The starting design is a 64-residue minibinder of three helices, modelled against bacterial N(6)-L-threonylcarbamoyladenine synthase.

Starting binder: SEEEEVERQLADLEDLLRRFRARGRSGNPMSMAEIVRRLSGAIEFFLRHDENFDELLRVMDELQ

Target: MILGIDTSTTIASVALVERGQIICEESAPDLGPNGSRAPAARANHAEIVLLLIDKLLGSASLALADVSAFAVTIGPGSFTGLRIGLSTAKGLTFGVDVPVVGIPTLLALAARVNDHQGLICPLLDARKREVYAALFRRTAGGVERISDDVVATPDRVVESVRAAAGAAACLFIFGDGARVYKNVIEEGLGDLALFASDDSYPSTASAAARLGEQKILGGEREAAGSLAPVYLRPSEAELKRRA

Computed backbone of the complex, before any changes:
């Protein structure tokens, strides 16, 4: 039983997966500074993620002890969200021998897609009119990484896709906030740009859990070393210290 | 001072995590409700002090 956590976007998701099957999923709307739709005194952001996990386990009639591994998205994405997700997994596994596997966020987004063979380009909003992006290829054998994760303007992403794809179509999948750039991509690629509907795919947490399960079952032994978020852009606090 | 407050919170976190480990070794795990309350409080403190969050992760790894 693998528990997936994705807090790298504005929508937190958690999922339970076993043998590639999604047992259940839960999500919450927003991990922003306020995070809450109720009065500000009701819950904090880290509490929301932990309550989602409790709800997830309850809906499956499982206890925390029934979880044999965690899969956590490690970025790029929301600075605050990534920190919440990773610290939650480290805290829940403290003092027990339960592995925590880190999953690149853009890989998890790409792995959600199950109805397109060929190029997949996940996008996340990176603020300042830029996106986090990477290029993948889906084949019968799974999703293969083609490029590193980058922060770039949408126009530069278009150029990279055109260079890699030639005349082939590329499926774009948007994380929260990146859909505002759909028109730029359409103008740059025309009929070569296909667009995924998020509602038709498993959650990012489910995809992360499946990828984590594959890493464990495939005999890939990631050292139980220190997991850390991937930051492709300095935080606002870091920029203030540099100024 | 803010540095003294951060140091105190790290010491409190170290004590909390050490108690989590001791309970796991004794076979007496914390309830989910207790985990939610204690862990979320520590995480939220360090989120407000963003420049020290990597210290939180380092402390959690070192106490493993």
């Amino acid at each position: 039983m693998i528990l997936g956590i994705d807090t790298s976007t504005t929508i937190a998701s958690v999922a339970l997966v076993e043998r590639g099957q999604i047992i259940c999923e839960e999500s919450a709307p927003d991990l922003g500074p306020n995070g809450s739709r109720a009065p500000a005194a009701r819950a904090n952001h880290a509490e929301i993620v932990l309550l989602l996990i409790d709800k997830l386990l309850g809906s499956a009639s499982l206890a925390l002890a029934d979880v044999s591994a965690f899969a956590v998205t490690i970025g790029p994405g929301s600075f605050t969200g990534l920190r919440i997700g990773l610290s939650t997994a480290k805290g829940l596994t403290f003092g027990v021998d339960v592995p925590v596997v880190g999953i690149p966020t853009l890989l998890a987004l790409a792995a959600r897609v199950n109805d397109h063979q060929g190029l997949i380009c996940p996008l996340l909003d990176a603020r300042k009119r830029e996106v986090y992006a990477a290029l993948f290829r889906r084949t019968a054998g799974g999703v293969e990484r083609i490029s590193d994760d980058v922060v770039a303007t949408p126009d530069r992403v278009v150029e990279s896709v055109r260079a890699a794809a030639g005349a082939a179509a590329c499926l774009f999948i948007f994380g929260d906030g990146a859909r505002v750039y759909k028109n730029v991509i359409e103008e740059g690629l025309g009929d070569l740009a296909l667009f995924a509907s998020d509602d038709s795919y498993p959650s990012t947490a489910s995809a992360a859990a499946r990828l984590g399960e594959q890493k464990i079952l495939g005999g890939e032994r990631e050292a139980a070393g220190s997991l850390a978020p991937v930051y492709l852009r300095p935080s606002e606090a870091e920029l203030k210290r540099r100024a | 001072s803010e540095e003294e407050e951060v140091e105190r919170q790290l010491a409190d976190l170290e004590d909390l995590l050490r108690r989590f480990r001791a309970r796991g070794r004794s076979g007496n795990p914390m309830s989910m409700a207790e985990i939610v309350r204690r862990l979320s409080g520590a995480i939220e403190f360090f989120l407000r002090h963003d420049e020290n969050f990597d210290e939180l992760l380092r402390v959690m790894d070192e106490l493993q």

The binder's second helix lies across target Ala46, Leu50 and Ile84. Its third helix runs past target Arg83 and Lys90, while its first helix and C-terminus gather around target Phe94. All structures and effects on binding here are computed estimates, plausible but not measured.

Each mutant is made from, and compared with, the best design so far, called the parent.

## Mutant 1: E44Q

Binder Glu44, in helix 2, touches target His45 and Ala46 and hydrogen-bonds to the Ala46 backbone. Should E44Q be adopted, the target is predicted to be held more weakly. No reliable pose emerges. A neutral amide may be a poorer partner for that backbone than a carboxylate.

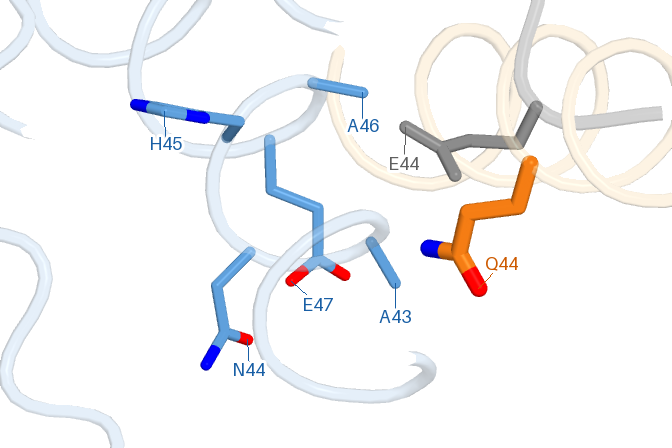
E44Q near target His45, Ala46 and Glu47, with the old side chain gray, the new one orange and target residues blue. Here and below, any dashes link polar atoms that lie close in one sampled model; the text counts only contacts that most of the models share.

## Mutant 2: F20L

Binder Phe20, in helix 1, rests against target Phe94. With F20L, predicted engagement improves, and this mutant becomes the parent. Leu20 only grazes target Gly91 and Phe94, and binder Met60 leaves target Ser87, but binder Arg23 gains a hydrogen bond to the target Leu92 backbone. The smaller side chain may let helix 1 settle better.

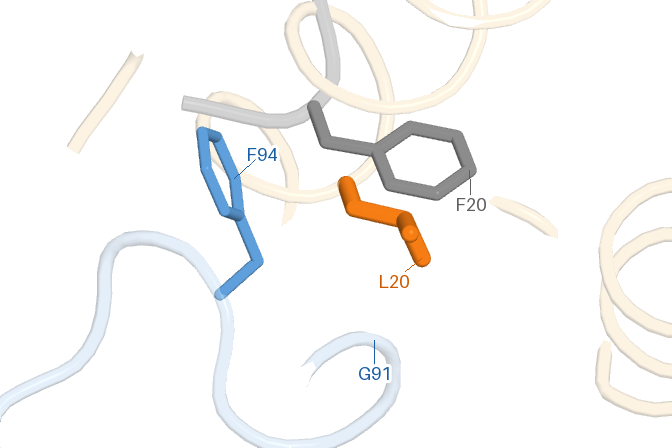
F20L beside target Gly91 and Phe94.

## Mutant 3: R21L+Q64Y

Binder Arg21, in helix 1, touches target Phe94 and Gly95, while the terminal Gln64 touches Phe94 and hydrogen-bonds to the Gly95 backbone. In predicted binding, the pair is a step backward. Leu21 retains only Phe94. Tyr64 hydrogen-bonds to target Lys90, Thr93 and Phe94, so new bonds alone do not ensure a gain. Losing both Gly95 contacts may matter.

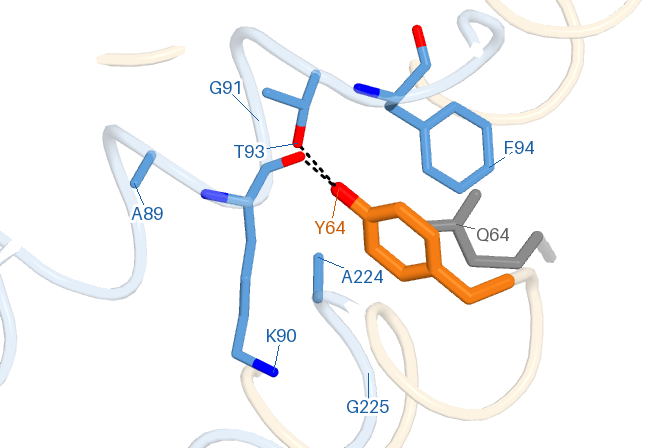
Q64Y among target Lys90, Thr93, Phe94 and Ala224.

## Mutant 4: D50Y

Binder Asp50, in the loop after helix 2, forms a salt bridge with target Arg83. With D50Y, the expected hold is far weaker. The binder cannot be placed reliably. Lost charge, added bulk or both could be responsible.

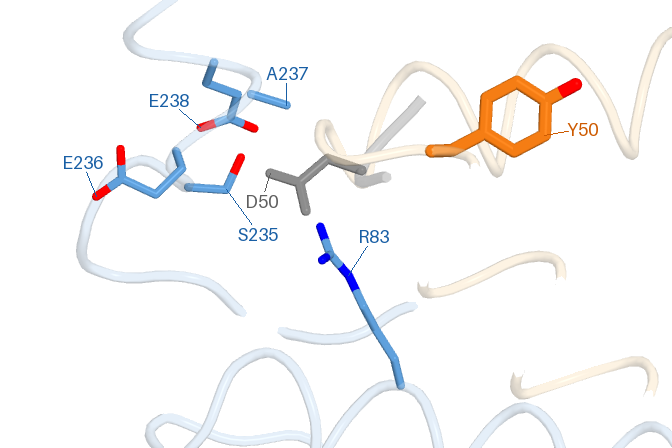
D50Y laid onto the parent's pose, near target Arg83 and Ala237.

## Mutant 5: S40R

Binder Ser40, in helix 2, sits against target Ala46 and Glu47. S40R sharply reduces predicted engagement. There is no dependable pose, but arginine is probably too large for this close approach, despite the nearby negative charge.

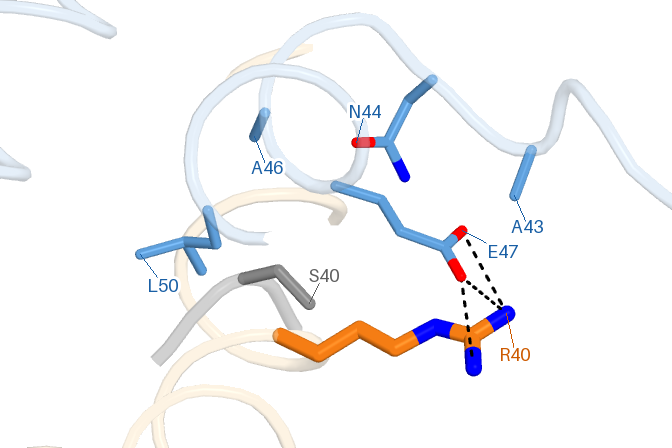
S40R beside target Ala46, Glu47 and Leu50.

## Mutant 6: D12A+R23Q

In binder helix 1, Asp12 has no steady target contact, and Arg23 bonds to the target Leu92 backbone. For predicted binding, the pair is neither a gain nor a loss, and the parent stays. Neither new residue keeps in touch with the target, suggesting that the Arg23 bond is dispensable here.

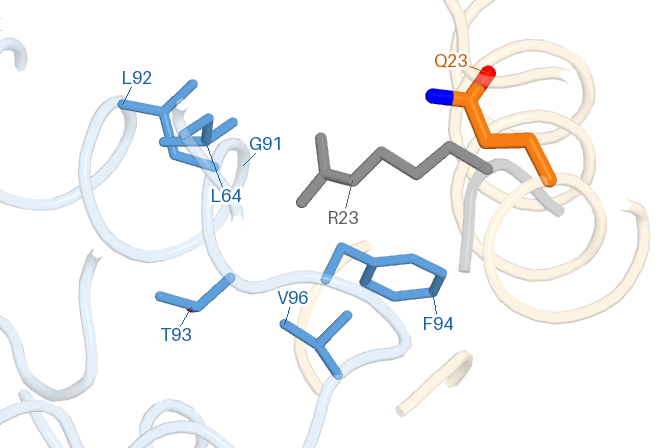
R23Q near target Leu92 and Phe94.

## Mutant 7: M32R+I43H

In binder helix 2, Met32 touches target Asp54, and Ile43 nestles among target Ala46, Ile84 and Ser87. Should both changes be made, the predicted grip is much weaker. No trustworthy pose results. Burying a polar histidine could be costly, though its effect cannot be separated from that of Arg32.

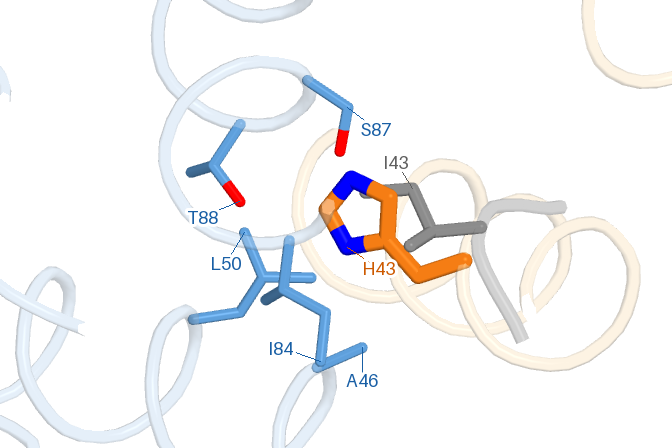
I43H among target Ala46, Ile84 and Ser87.

## Mutant 8: L47F

Binder Leu47, in helix 2, contacts target Thr80, Arg83 and Ile84. Modelled engagement falls steeply with L47F. Phe47 keeps only Thr80, and binder Leu39 loses target Leu92. The rigid ring apparently fits poorly where branched leucine sits.

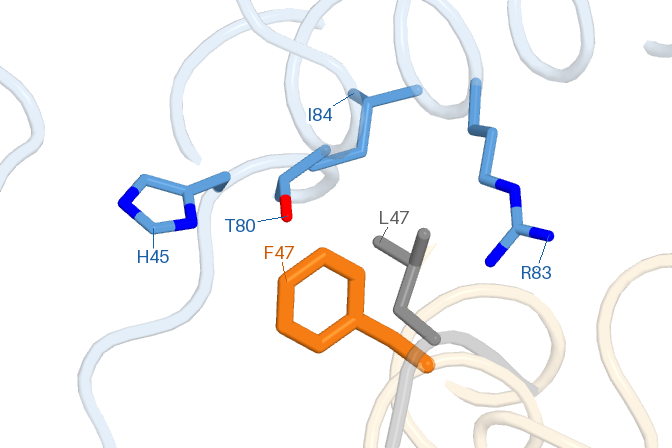
L47F near target Thr80, Arg83 and Ile84.

## Mutant 9: R21I

Binder Arg21 lies along target Phe94 and Gly95. In terms of computed binding, R21I is a setback. Ile21 keeps both contacts, but binder Arg23 and Leu39 lose target Leu92. Branching near the backbone may nudge the neighboring interface out of place.

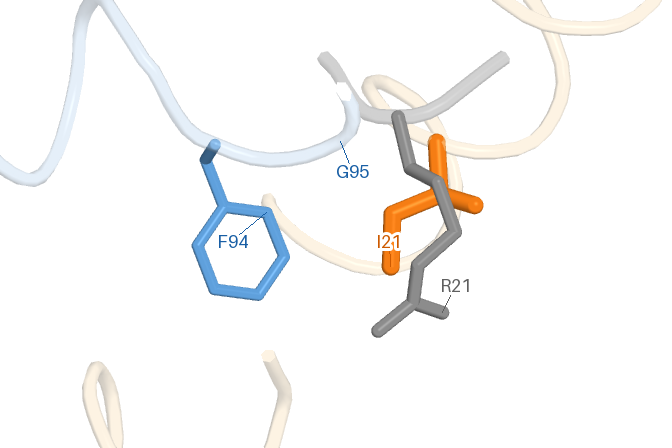
R21I beside target Phe94 and Gly95.

## Mutant 10: L20H+R23Y

Binder Leu20 brushes target Gly91 and Phe94, while Arg23 bonds to the target Leu92 backbone. If both are replaced, the target is expected to be held less tightly. His20 takes over the backbone bond, Tyr23 makes no lasting contact, and binder Leu39 loses Leu92. The new bond may not repay the cost of removing histidine from water.

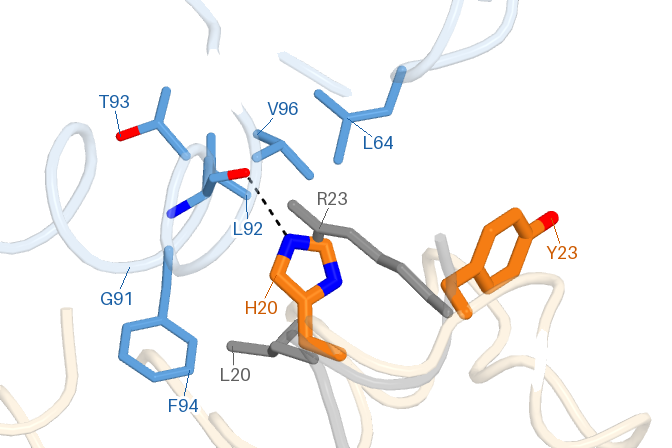
L20H and R23Y near target Gly91, Leu92 and Phe94.

## Mutant 11: R21Q+I43A

Binder Arg21 meets target Phe94 and Gly95, and binder Ile43 meets target Ala46, Ile84 and Ser87. Together these changes greatly reduce predicted engagement. The pose is uncertain. Alanine probably leaves a hollow in the interface, although Gln21 may share the blame.

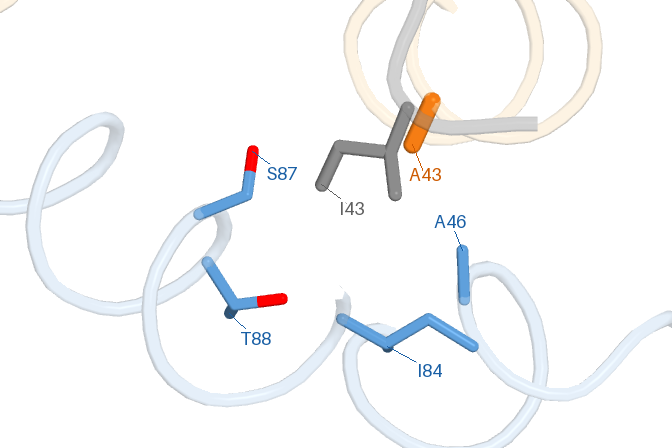
I43A among target Ala46, Ile84 and Ser87.

## Mutant 12: M32H+D50W

Binder Met32 touches target Asp54, and binder Asp50 pairs with target Arg83. In predicted binding, this mutant is a long step backward. No reliable placement is found. The resemblance to D50Y suggests that large rings suit this loop poorly, but His32 may also contribute.

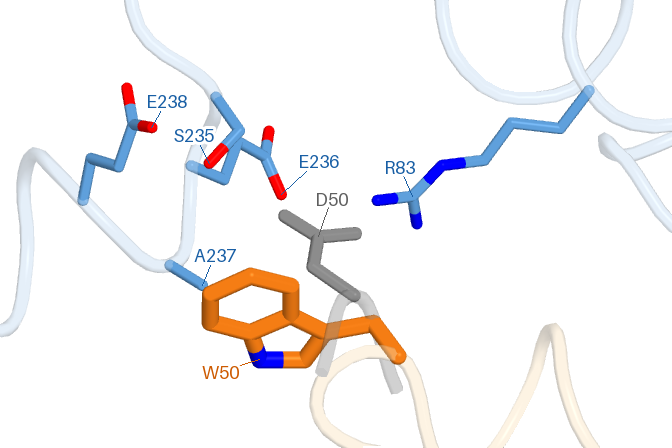
D50W near target Arg83 and Ala237.

## Mutant 13: V36I+D50S

Binder Val36, in helix 2, rests on target Leu50 and Leu51, while binder Asp50 bridges to target Arg83. Should the pair be adopted, the target is predicted to be held more tightly, so it becomes the parent. Ile36 additionally reaches target Asp54. Ser50 skims target Arg83 and Ala237, and the binder's own Asp54 takes over the salt bridge.

Fuller packing may help, though neither change is tested alone. Since position 50 can give up its charge here, bulk looks the likelier problem with tyrosine and tryptophan.

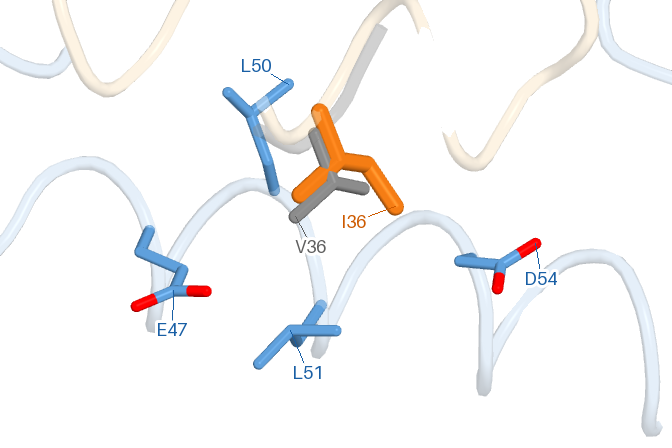
V36I against target Leu50, Leu51 and Asp54.

## Mutant 14: L17M+F53D

Binder Leu17, in helix 1, touches target Phe94, and Phe53, in helix 3, leans on target Arg83. Computed engagement is far lower with this pair. No convincing pose remains. Aspartate might have paired with arginine, but losing the ring plausibly costs more in packing. The share due to Met17 is unknown.

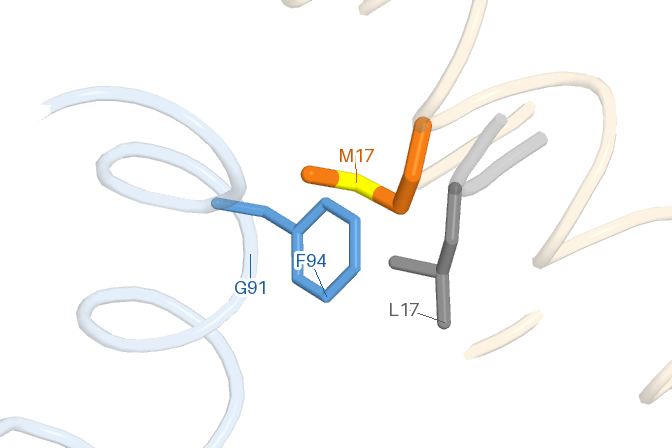
L17M laid onto the parent's pose, near target Gly91 and Phe94.

## Mutant 15: L57W

Binder Leu57, in helix 3, touches target Ser87 and Lys90. In terms of predicted binding, L57W is an improvement and is carried forward. Trp57 spreads over target Arg83, Leu86, Lys90 and Pro229 and hydrogen-bonds to Ser87. The indole offers both a broad surface and a donor NH, which seem to outweigh the loss of the bridge between binder Asp54 and target Arg83.

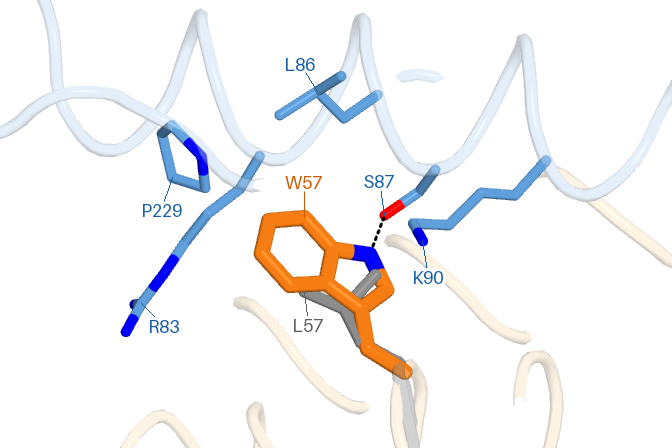
L57W among target Arg83, Leu86, Ser87, Lys90 and Pro229.

## Mutant 16: L20F

Binder Leu20 now rests on target Phe94, and L20F restores the starting residue. With this change, the expected hold is far weaker. The pose shifts, bringing Phe20 against target Leu50, Ile53, Leu64 and Leu92. Binder Arg23 loses its bonds to the target backbone, and Met32 leaves target Asp54. In this parent, the ring seems to force a poorer seating.

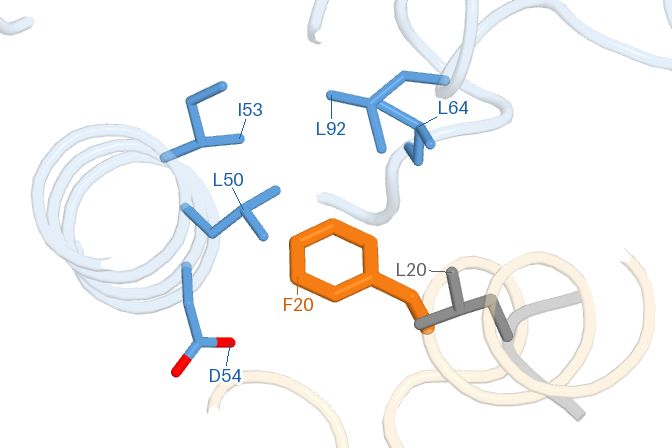
L20F near target Leu50, Ile53, Leu64 and Leu92, with the parent laid onto the new pose.

## Mutant 17: L20F+N52Y

Binder Leu20 contacts target Phe94, whereas the binder's loop residue Asn52 has no steady target partner. The pair leaves predicted engagement greatly reduced. The pose shifts again, with Phe20 meeting target Ile53, Asp54, Leu64 and Leu92, while Tyr52 makes no lasting contact. Given the preceding mutant, L20F probably suffices to explain the loss.

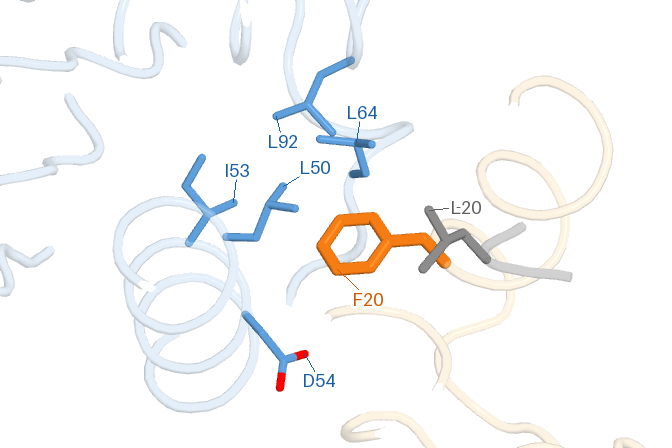
L20F near target Ile53, Asp54, Leu64 and Leu92, with the parent laid onto the new pose.

## The final design

The best design is mutant 15, which carries F20L+V36I+D50S+L57W. Its interface is modelled with confidence, and it is predicted to bind far better than the start.

Final binder: SEEEEVERQLADLEDLLRRLRARGRSGNPMSMAEIIRRLSGAIEFFLRHSENFDELWRVMDELQ

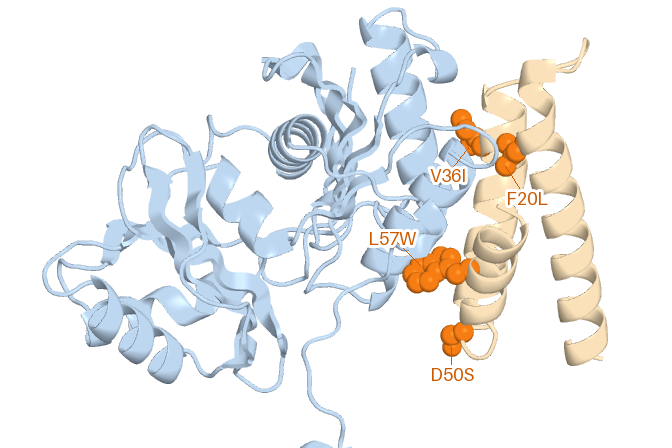
The final complex, with the target pale blue, the binder pale orange and the changed side chains as orange spheres.

The predictions favor an aliphatic face on binder helix 2, formed by Ile36, Leu39, Ile43 and Leu47, with a small Ser40 and a charged Glu44 beside target Ala46 and Glu47. On helix 3 they favor aromatic side chains, Phe53 against target Arg83 and Trp57 reaching toward target Pro229, while Asp61 pairs with target Lys90. Around target Phe94, the preferred binder keeps Leu17, Leu20, Arg21, Leu63 and Gln64. Several of these are supported only by modelled contacts or paired changes.

The predictions disfavor phenylalanine at binder positions 20 and 47, arginine at 40, large rings at 50, isoleucine at 21 and glutamine at 44. Paired changes also caution against replacing Met32, Ile43 or Phe53. Added bulk is favored where the target appears to have room for it, most clearly at binder position 57.